The target is the YbjN domain-containing protein from Aliiroseovarius.

Target sequence: MKSFLFSGALALSMMGGHAATAQQVKASEPASVLAYFEDLGAPAKLVEDSVGDPSVEVQYYGTSMVVFFYGCRNNTNCNSLQFFAAYTAESEITLEGLNDWNAAQRYGRAYRAEDGRKMLEYDIYTGQDGVSMADFDEVFDIWTEVVESFEDALS

Starting nanobody (VHH), numbered sequentially rather than by an antibody scheme: QLQLVESGGGLVQAGGSLRLSCTASGYVPTMGWFRQGPGKEREFVASILFRDGSTYYADSVKGRFTISRDNAKNTLYLQMNSLKSEDTAVYYCAARRGVSASYIRDVTSYLYWGKGTRVTVSS

Predicted complex (target, then binder):
């Protein structure tokens, strides 16, 4: 499990004027992942995780999340991403409740960590060719729906 | 806590124009307008995508209504021209976490809602 680190850095994103450039989102190019969130206007920061792999910390609707990079070779040329959010141990959801939620979902997975926190994860493969901005918008929409569903289950 | 505050509603004669505004208290990538007429369910009016500014309209308002957005002010606008009595409704500003066009017309994909502003079109 990669460490969750958060640093409050504010990034100013430019809007408009980029319609002529088609960008691919690639785990092999961490800057492309950072740029995706900056184009959304979301505060985001490219950092290194505890093993030296890239990761992107994002604030979205006031919620902290991390995009971890996996399938890396020497901490570079990664081929997959994992959206990640953690929730406090104080939630009353049971292991059975987590199992029921997982069974009802096509995407995402949730589990209880050793310290009682609840973890929410969603992995995608970008490969060498990457994912278009339009397709990555759909990927991110899925993540936002997964988050909404899980937060509802925790409440 | 994200808040959406509508303004600009009122009484207007058929054929007239009105401009609605909605100010968001924080970052909101995708916003839209819905309306609820007397005895009716809340229905889609218009929406605008953050990323490329693409706009979507209900068939009943195409050509008459224009949605626009000022990202610097976190403000969504609805310019309503050639108003008809059937446009009478409470108009709601709405926002969603999703960023794509998928389900953009679906009321259930919108998580945040304003309290609404009333538009009355007299004949």
């Amino acid at each position: 499990m990669k460490s969750f680190l958060f640093s409050g850095a504010l990034a100013l994103s430019m809007m408009g004027g980029h319609a002529a450039t088609a960008q691919q989102v690639k785990a092999s190019e961490p800057a492309s992942v950072l740029a995706y969130f900056e184009d959304l206007g979301a505060p985001a920061k490219l950092v290194e995780d505890s093993v030296g792999d890239p990761s992107v910390e994002v604030q979205y609707y006031g919620t902290s999340m991390v995009v971890f990079f996996y399938g890396c070779r020497n901490n570079t040329n990664c081929n997959s991403l994992q959206f990640f959010a953690a929730y406090t141990a104080e939630s009353e959801i049971t292991l059975e409740g987590l199992n029921d939620w997982n069974a009802a979902q096509r995407y995402g997975r949730a589990y209880r960590a050793e310290d009682g926190r609840k973890m929410l994860e969603y992995d995608i493969y970008t490969g060498q060719d990457g994912v278009s901005m339009a397709d990555f918008d759909e990927v991110f929409d899925i993540w936002t729906e997964v988050v909404e569903s899980f937060e509802d289950a925790l409440s | 806590q994200l808040q959406l505050v509508e303004s600009g509603g009122g009484l207007v004669q058929a054929g007239g124009s009105l401009r609605l505004s909605c100010t968001a208290s924080g970052y909101v990538p995708t916003m839209g307008w819905f309306r609820q007429g007397p005895g009716k369910e809340r229905e889609f009016v218009a929406s605008i995508l953050f990323r490329d500014g693409s706009t979507y309209y209900a068939d009943s308002v195409k050509g008459r209504f224009t949605i626009s957005r000022d990202n610097a002010k976190n403000t969504l606008y609805l310019q309503m021209n050639s108003l008809k009595s059937e446009d009478t409704a409470v108009y709601y500003c709405a926002a969603r976490r999703g960023v794509s066009a998928s389900y953009i017309r679906d009321v259930t994909s919108y998580l945040y809602w304003g309290k609404g502003t009333r538009v009355t079109v007299s004949s």

All structures and binding effects described here are predicted by computation, and none has been measured.

In round 1, binder residue F50 has no known partners, because the starting design cannot be placed reliably on the target. What does F50H do?

Result: Predicted affinity increases, and this variant becomes the incumbent, the design on which further edits are made. H50 lies against target L40 and hydrogen-bonds to the backbone of D39 and L40 at the end of a helix. Histidine has a ring NH that phenylalanine lacks, which probably helps anchor it there.

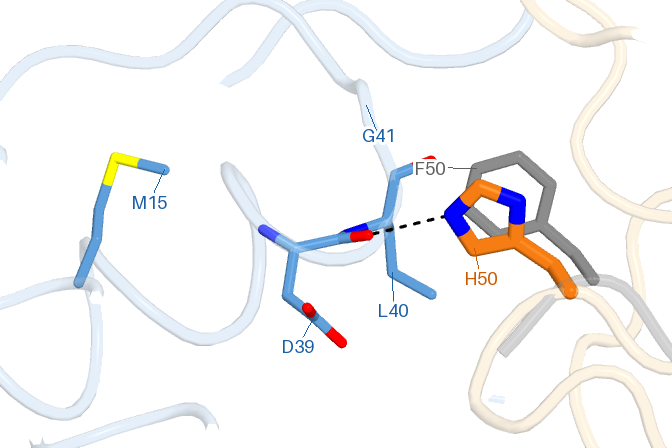
F50H beside target D39, L40 and G41, with the old side chain gray, the new one orange and target residues blue. These views use one predicted model apiece and draw its polar contacts as dashes; the discussion ignores those that don't recur across predictions.

Binder P29 rests against target Y60 and Y61. How does P29G fare in round 2?

Result: The edit is predicted to be tolerated, with little change, so the incumbent stays. G29 only grazes the two tyrosines, but binder V28 now settles against Y61, which may offset the lost contact.

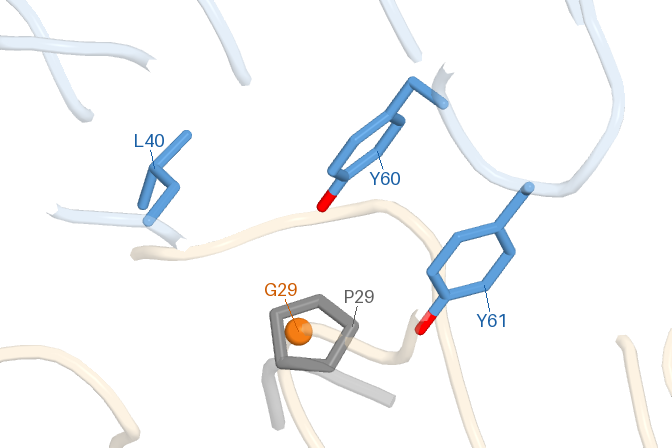
P29G with target L40, Y60 and Y61.

Round 3 tries R51Y/S100T. Binder R51 forms salt bridges with target D39 and D137 and touches Y36 and M133, while binder S100 touches D137 and hydrogen-bonds to E138 and D141. What follows from replacing both?

Result: The predicted loss is large, and the binder has no dependable placement. Removing a positive charge from an acidic patch could be responsible, as could threonine's extra methyl group; the pair does not separate them.

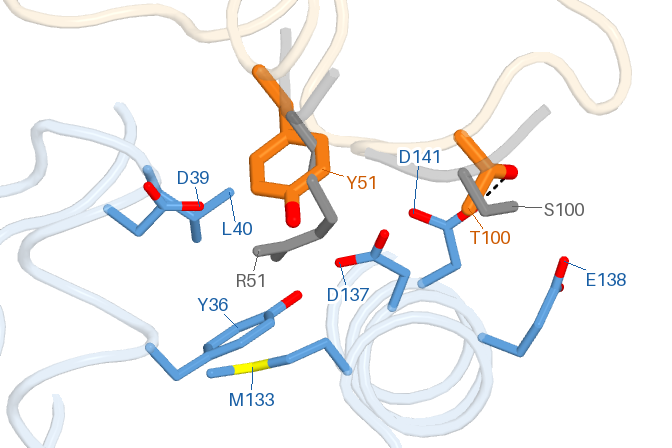
R51Y/S100T with target D39, D137, E138 and D141.

Binder R97 contacts target Y61 and T144, hydrogen-bonds through its backbone to Y60 and pairs with E148 and E151. Its neighbor G98 just brushes target D141 and T144. What happens with R97K/G98V in round 4?

Result: The variant is much less likely to bind, by the model, and yields no trustworthy complex. Lysine keeps the charge but may not span two glutamates as arginine does, and valine may not fit where glycine sits.

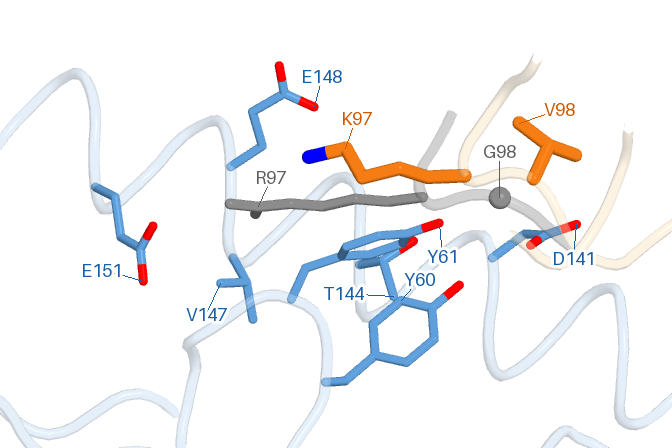
R97K/G98V with target Y60, Y61, D141, T144, E148 and E151.

Round 5 concerns binder P29, which leans on target Y60 and Y61, and binder R96, whose backbone hydrogen-bonds to Y61. What is the effect of P29K/R96H?

Result: The pair is computed to be strongly unfavorable. No reliable structure emerges, so the contacts cannot show which edit is responsible.

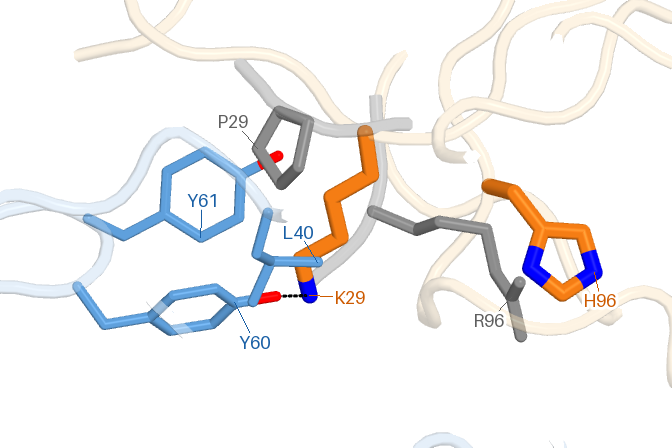
P29K/R96H with target L40, Y60 and Y61.

Binder S100 hydrogen-bonds to target E138 and D141, and binder L111 lies against target E148. How does S100K/L111Q compare in round 6?

Result: Predicted affinity decreases sharply, leaving the binding geometry uncertain. Lysine complements the nearby charges, but it may be too long to reproduce serine's close hydrogen bonds. L111Q could also contribute.

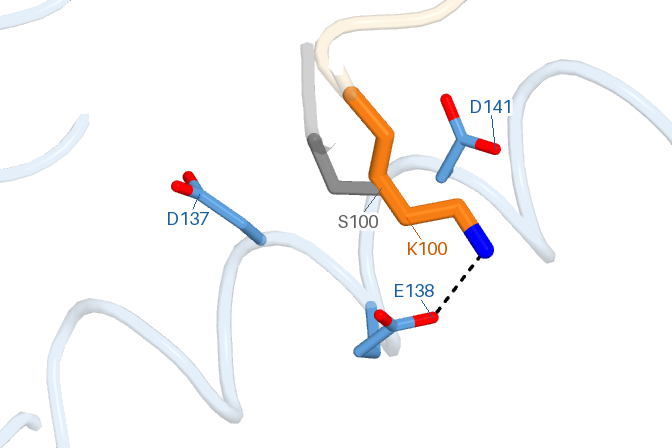
S100K with target D137, E138 and D141.

Binder V28 makes only glancing contact with target Y61. What does V28T bring in round 7?

Result: It brings a predicted gain and joins the incumbent. T28 touches Y61 just as lightly, so the contacts do not explain the improvement. A hydroxyl in place of a methyl group may simply suit this part of the binder loop.

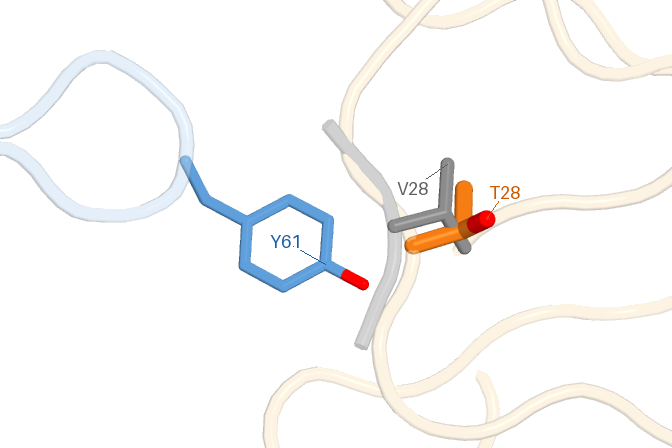
V28T with target Y61.

Round 8 changes only binder S100, the hydrogen-bond partner of target E138 and D141. How does S100R fare among these acids?

Result: The edit is predicted to be highly damaging, and the binder can no longer be positioned with confidence. Here the loss belongs to position 100 alone, suggesting that fit matters more at this spot than opposite charge.

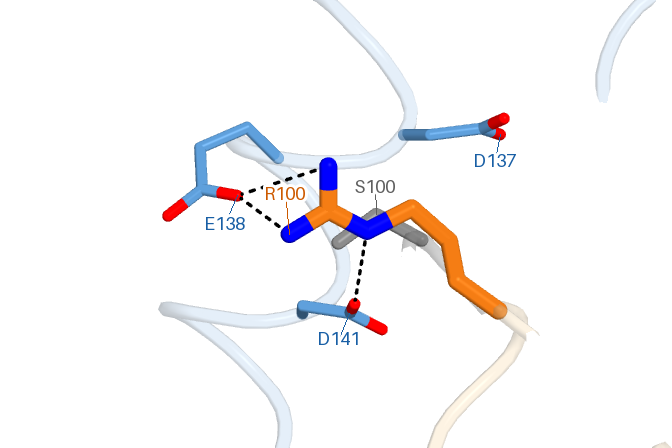
S100R with target D137, E138 and D141.

Binder Y27 hydrogen-bonds to the backbone of target L40 and nestles against L40, G41, A42 and Y60. Binder R51 pairs with target D39 and D137. What comes of Y27L/R51Y in round 9?

Result: Predicted affinity decreases. L27 contacts target Y61 instead, and Y51 lies against D39 and L40. Surface contact thus replaces a hydrogen bond and the salt bridges, probably a poor trade, although each edit's share is unknown.

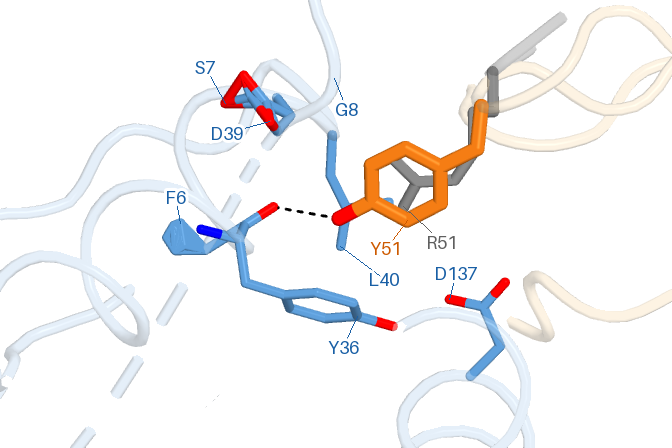
R51Y with target Y36, D39, L40 and D137.

Binder V99 sits against target L40, D137 and F140, and its backbone hydrogen-bonds to D141. Binder S109 has no consistent partner. Where does V99P/S109R lead in round 10?

Result: It leads to a predicted loss, despite new salt bridges from binder R109 to target E145 and from binder R96 to target D141. P99 keeps valine's neighbors, but proline has no backbone NH to offer D141, and losing that bond may outweigh the added charge pairs.

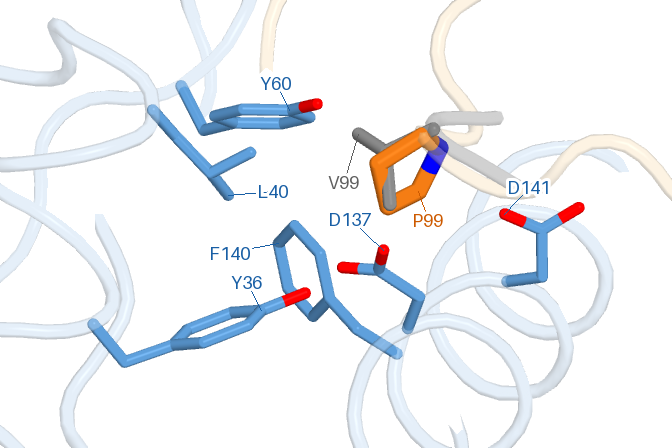
V99P with target L40, D137, F140 and D141.

Round 11 edits binder R51, the salt-bridge partner of target D39 and D137, on its own. What does R51L do?

Result: By the model, binding becomes far less likely, with no well-defined complex. Leucine cannot pair with aspartates. Both variants carrying Y51 also lose ground, consistent with a need for positive charge here.

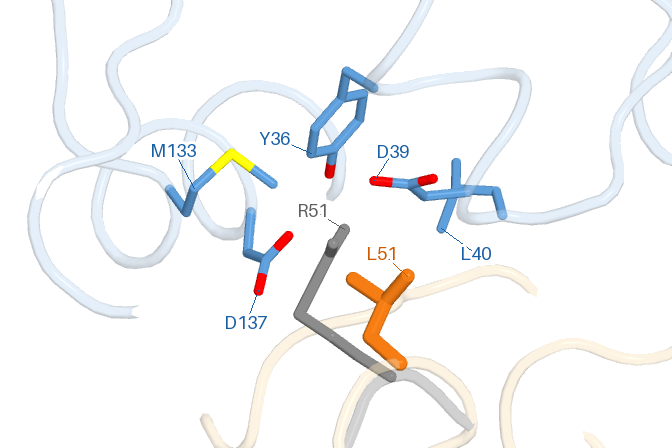
R51L with target Y36, D39, M133 and D137.

Binder Y27 bonds to the backbone of target L40 and touches G41, A42 and Y60, while binder P29 meets Y60 and Y61. How does Y27H/P29N perform in round 12?

Result: The pair is predicted to be advantageous and is carried forward. H27 keeps only the contact with target G41, but N29 rests on Y60, hydrogen-bonds to it and adds a backbone hydrogen bond to Y61. Asparagine has both a side-chain amide and the backbone NH that proline lacks, which plausibly compensates for the smaller ring at 27.

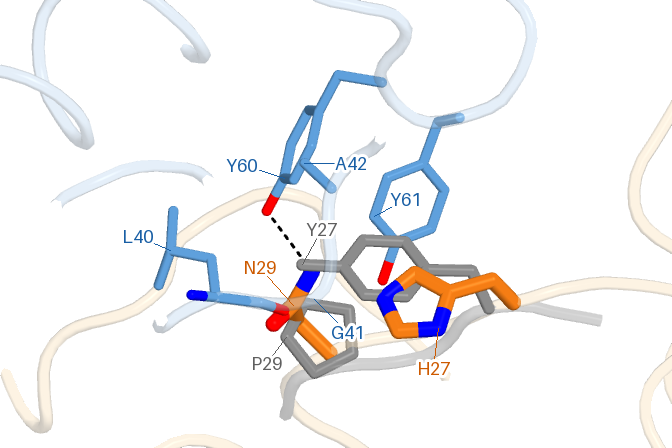
Y27H/P29N with target L40, G41, Y60 and Y61.

Binder H27 now touches target G41, and binder L111 still lies against target E148. What happens when round 13 makes H27Y/L111S?

Result: Predicted affinity increases, and both edits enter the incumbent. The restored Y27 regains its bond to the target L40 backbone and contacts G41, Y60 and Y61, while S111 hydrogen-bonds to E148. Binder N29 shifts from target Y60 toward Y61, and binder R97 trades its packing against Y60 for a hydrogen bond to target T63. The larger ring, a polar partner for the glutamate, or both could account for the gain.

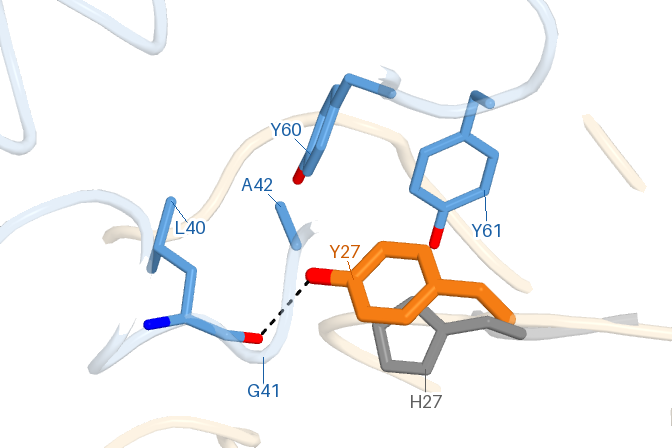
H27Y with target L40, G41, A42, Y60 and Y61.

Binder T30 only skims target Y61. What is the effect of T30D in round 14?

Result: This single edit is computed to be very unfavorable. D30 makes no lasting contact with the target, and binder R97 loses its bond to target T63. Those small changes hardly explain so large an effect; repulsion from the acidic target or a disturbed binder loop are possibilities.

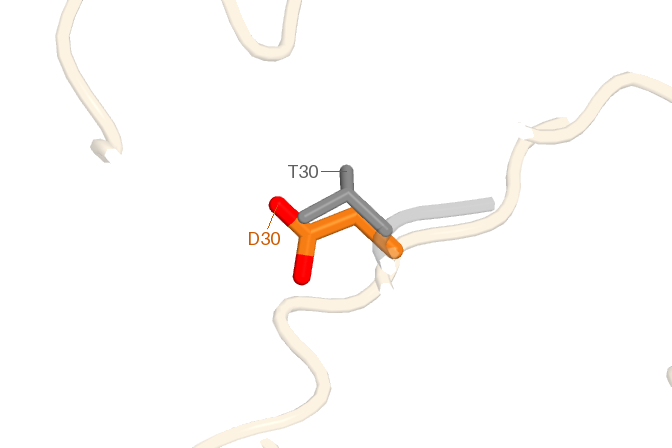
T30D, with no target residue near enough to be drawn.

Binder G98 lightly touches target D141 and T144, and binder V99 fits against L40, D137 and F140 while its backbone bonds to D141. How does G98A/V99K fare in round 15?

Result: Predicted affinity decreases steeply, and no credible binding arrangement remains. Lysine probably puts a charge into a partly hydrophobic site, and even alanine may crowd position 98.

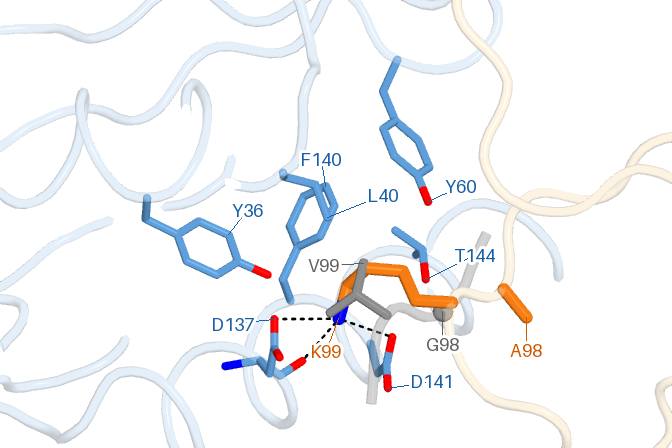
G98A/V99K with target L40, D137, F140, D141 and T144.

The incumbent has changed since round 8, but its S100 still touches target D137 and hydrogen-bonds to E138 and D141. What does S100R do on this background in round 16?

Result: Again there is a large predicted loss, this time with a structure to inspect. R100 forms salt bridges with E138 and D141 and keeps the backbone bond, and binder Y27, T28 and T30 gain contacts. However, the hydrogen bonds from binder S102 to target E138 and from binder R97 to target T63 disappear. The bulky side chain may unsettle its surroundings by more than its salt bridges repay.

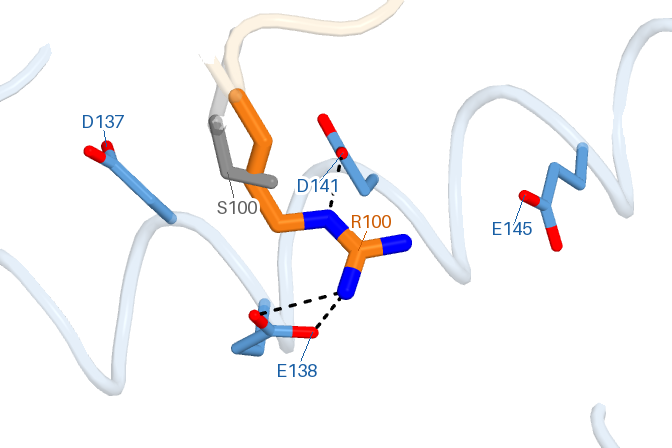
S100R with target D137, E138, D141 and E145.

Binder H50 lies against target L40 and bonds to its backbone, and binder S111 hydrogen-bonds to target E148. What comes of H50W/S111R in round 17?

Result: The pair is computed to be favorable and gives a new incumbent. W50 stays against L40 and bonds to the backbone of both D39 and L40. R111 runs along E148 and forms salt bridges with it and target D152. Elsewhere, binder R97 regains its packing against target Y60, and binder S100 loses contact with D137. Tryptophan retains a ring NH on a broader surface and arginine reaches an additional acid, so either edit may help.

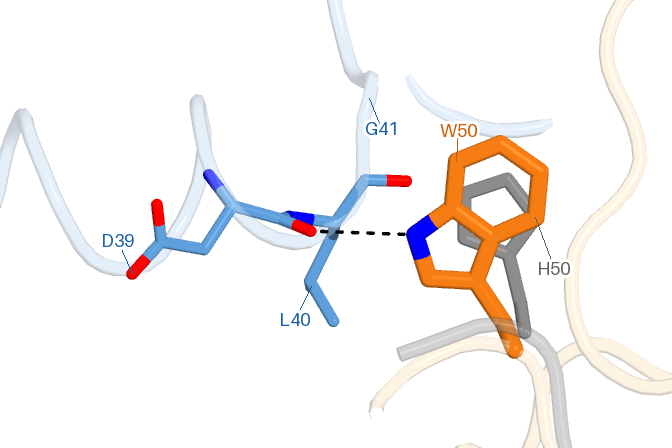
H50W with target D39, L40 and G41.

Binder T28 is at the fringe of target Y61, and binder S100 holds its hydrogen bonds to E138 and D141. How does T28I/S100Y compare in round 18?

Result: The pair is predicted to be severely damaging, with no reliable placement on the target. Every variant that enlarges S100 fares badly, making tyrosine the likelier cause, though T28I also removes a threonine that earlier gave a predicted gain.

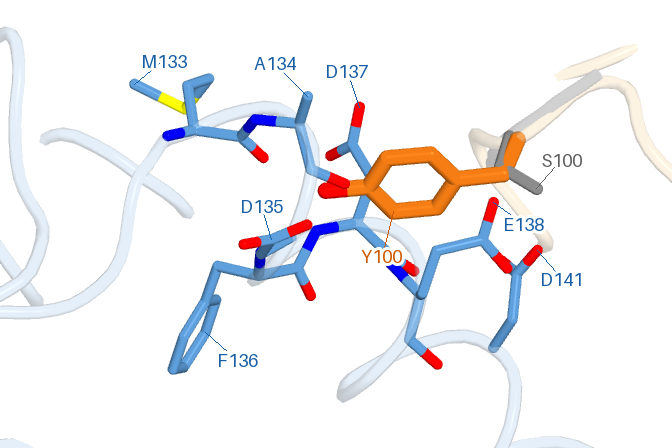
S100Y laid onto the earlier design's pose, with target D137, E138 and D141.

The best design overall is the incumbent from round 17, which carries V28T/P29N/F50W/L111R relative to the start. By the model it is far more likely to bind than the starting design, and its interface is predicted with confidence.

Final sequence: QLQLVESGGGLVQAGGSLRLSCTASGYTNTMGWFRQGPGKEREFVASILWRDGSTYYADSVKGRFTISRDNAKNTLYLQMNSLKSEDTAVYYCAARRGVSASYIRDVTSYRYWGKGTRVTVSS

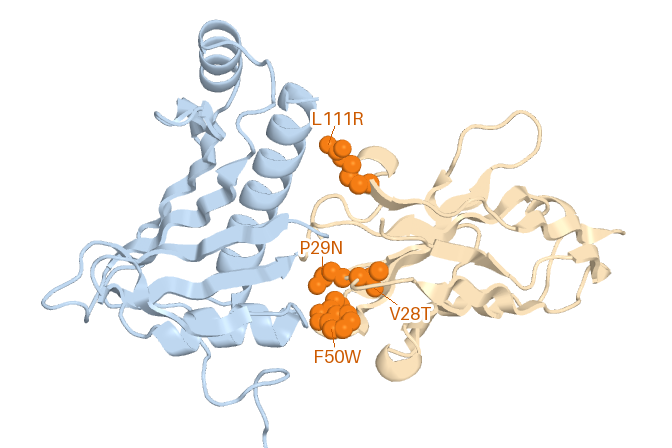
The whole final complex, with the target pale blue, the binder pale orange and side chains that differ from the start as orange spheres.

The predictions favor a binder that meets this target's acidic helices with well-placed arginines: R51 for target D137, R97 for E148 and E151, and R111 for E148 and D152. Near target D141 they favor compact binder residues: glycine at 98, a valine at 99 that contacts L40 and F140 and offers its backbone NH, and serines at 100 and 102 that hydrogen-bond to E138, with S100 also reaching D141.

Around target D39 to A42, the preference is for aromatic side chains able to hydrogen-bond to backbone, namely tyrosine at binder position 27 and tryptophan or histidine at 50. Target Y60 and Y61 take backbone hydrogen bonds from binder N29, R96 and R97, with binder L2 and Y112 also lying against Y61. Nearby, threonine is preferred to valine at binder position 28.

The predictions argue against removing the charge at binder position 51, placing aspartate at 30 or enlarging S100, even with a positive side chain. Larger residues at 98 and proline or lysine at 99 also look unfavorable, though that evidence comes only from paired edits.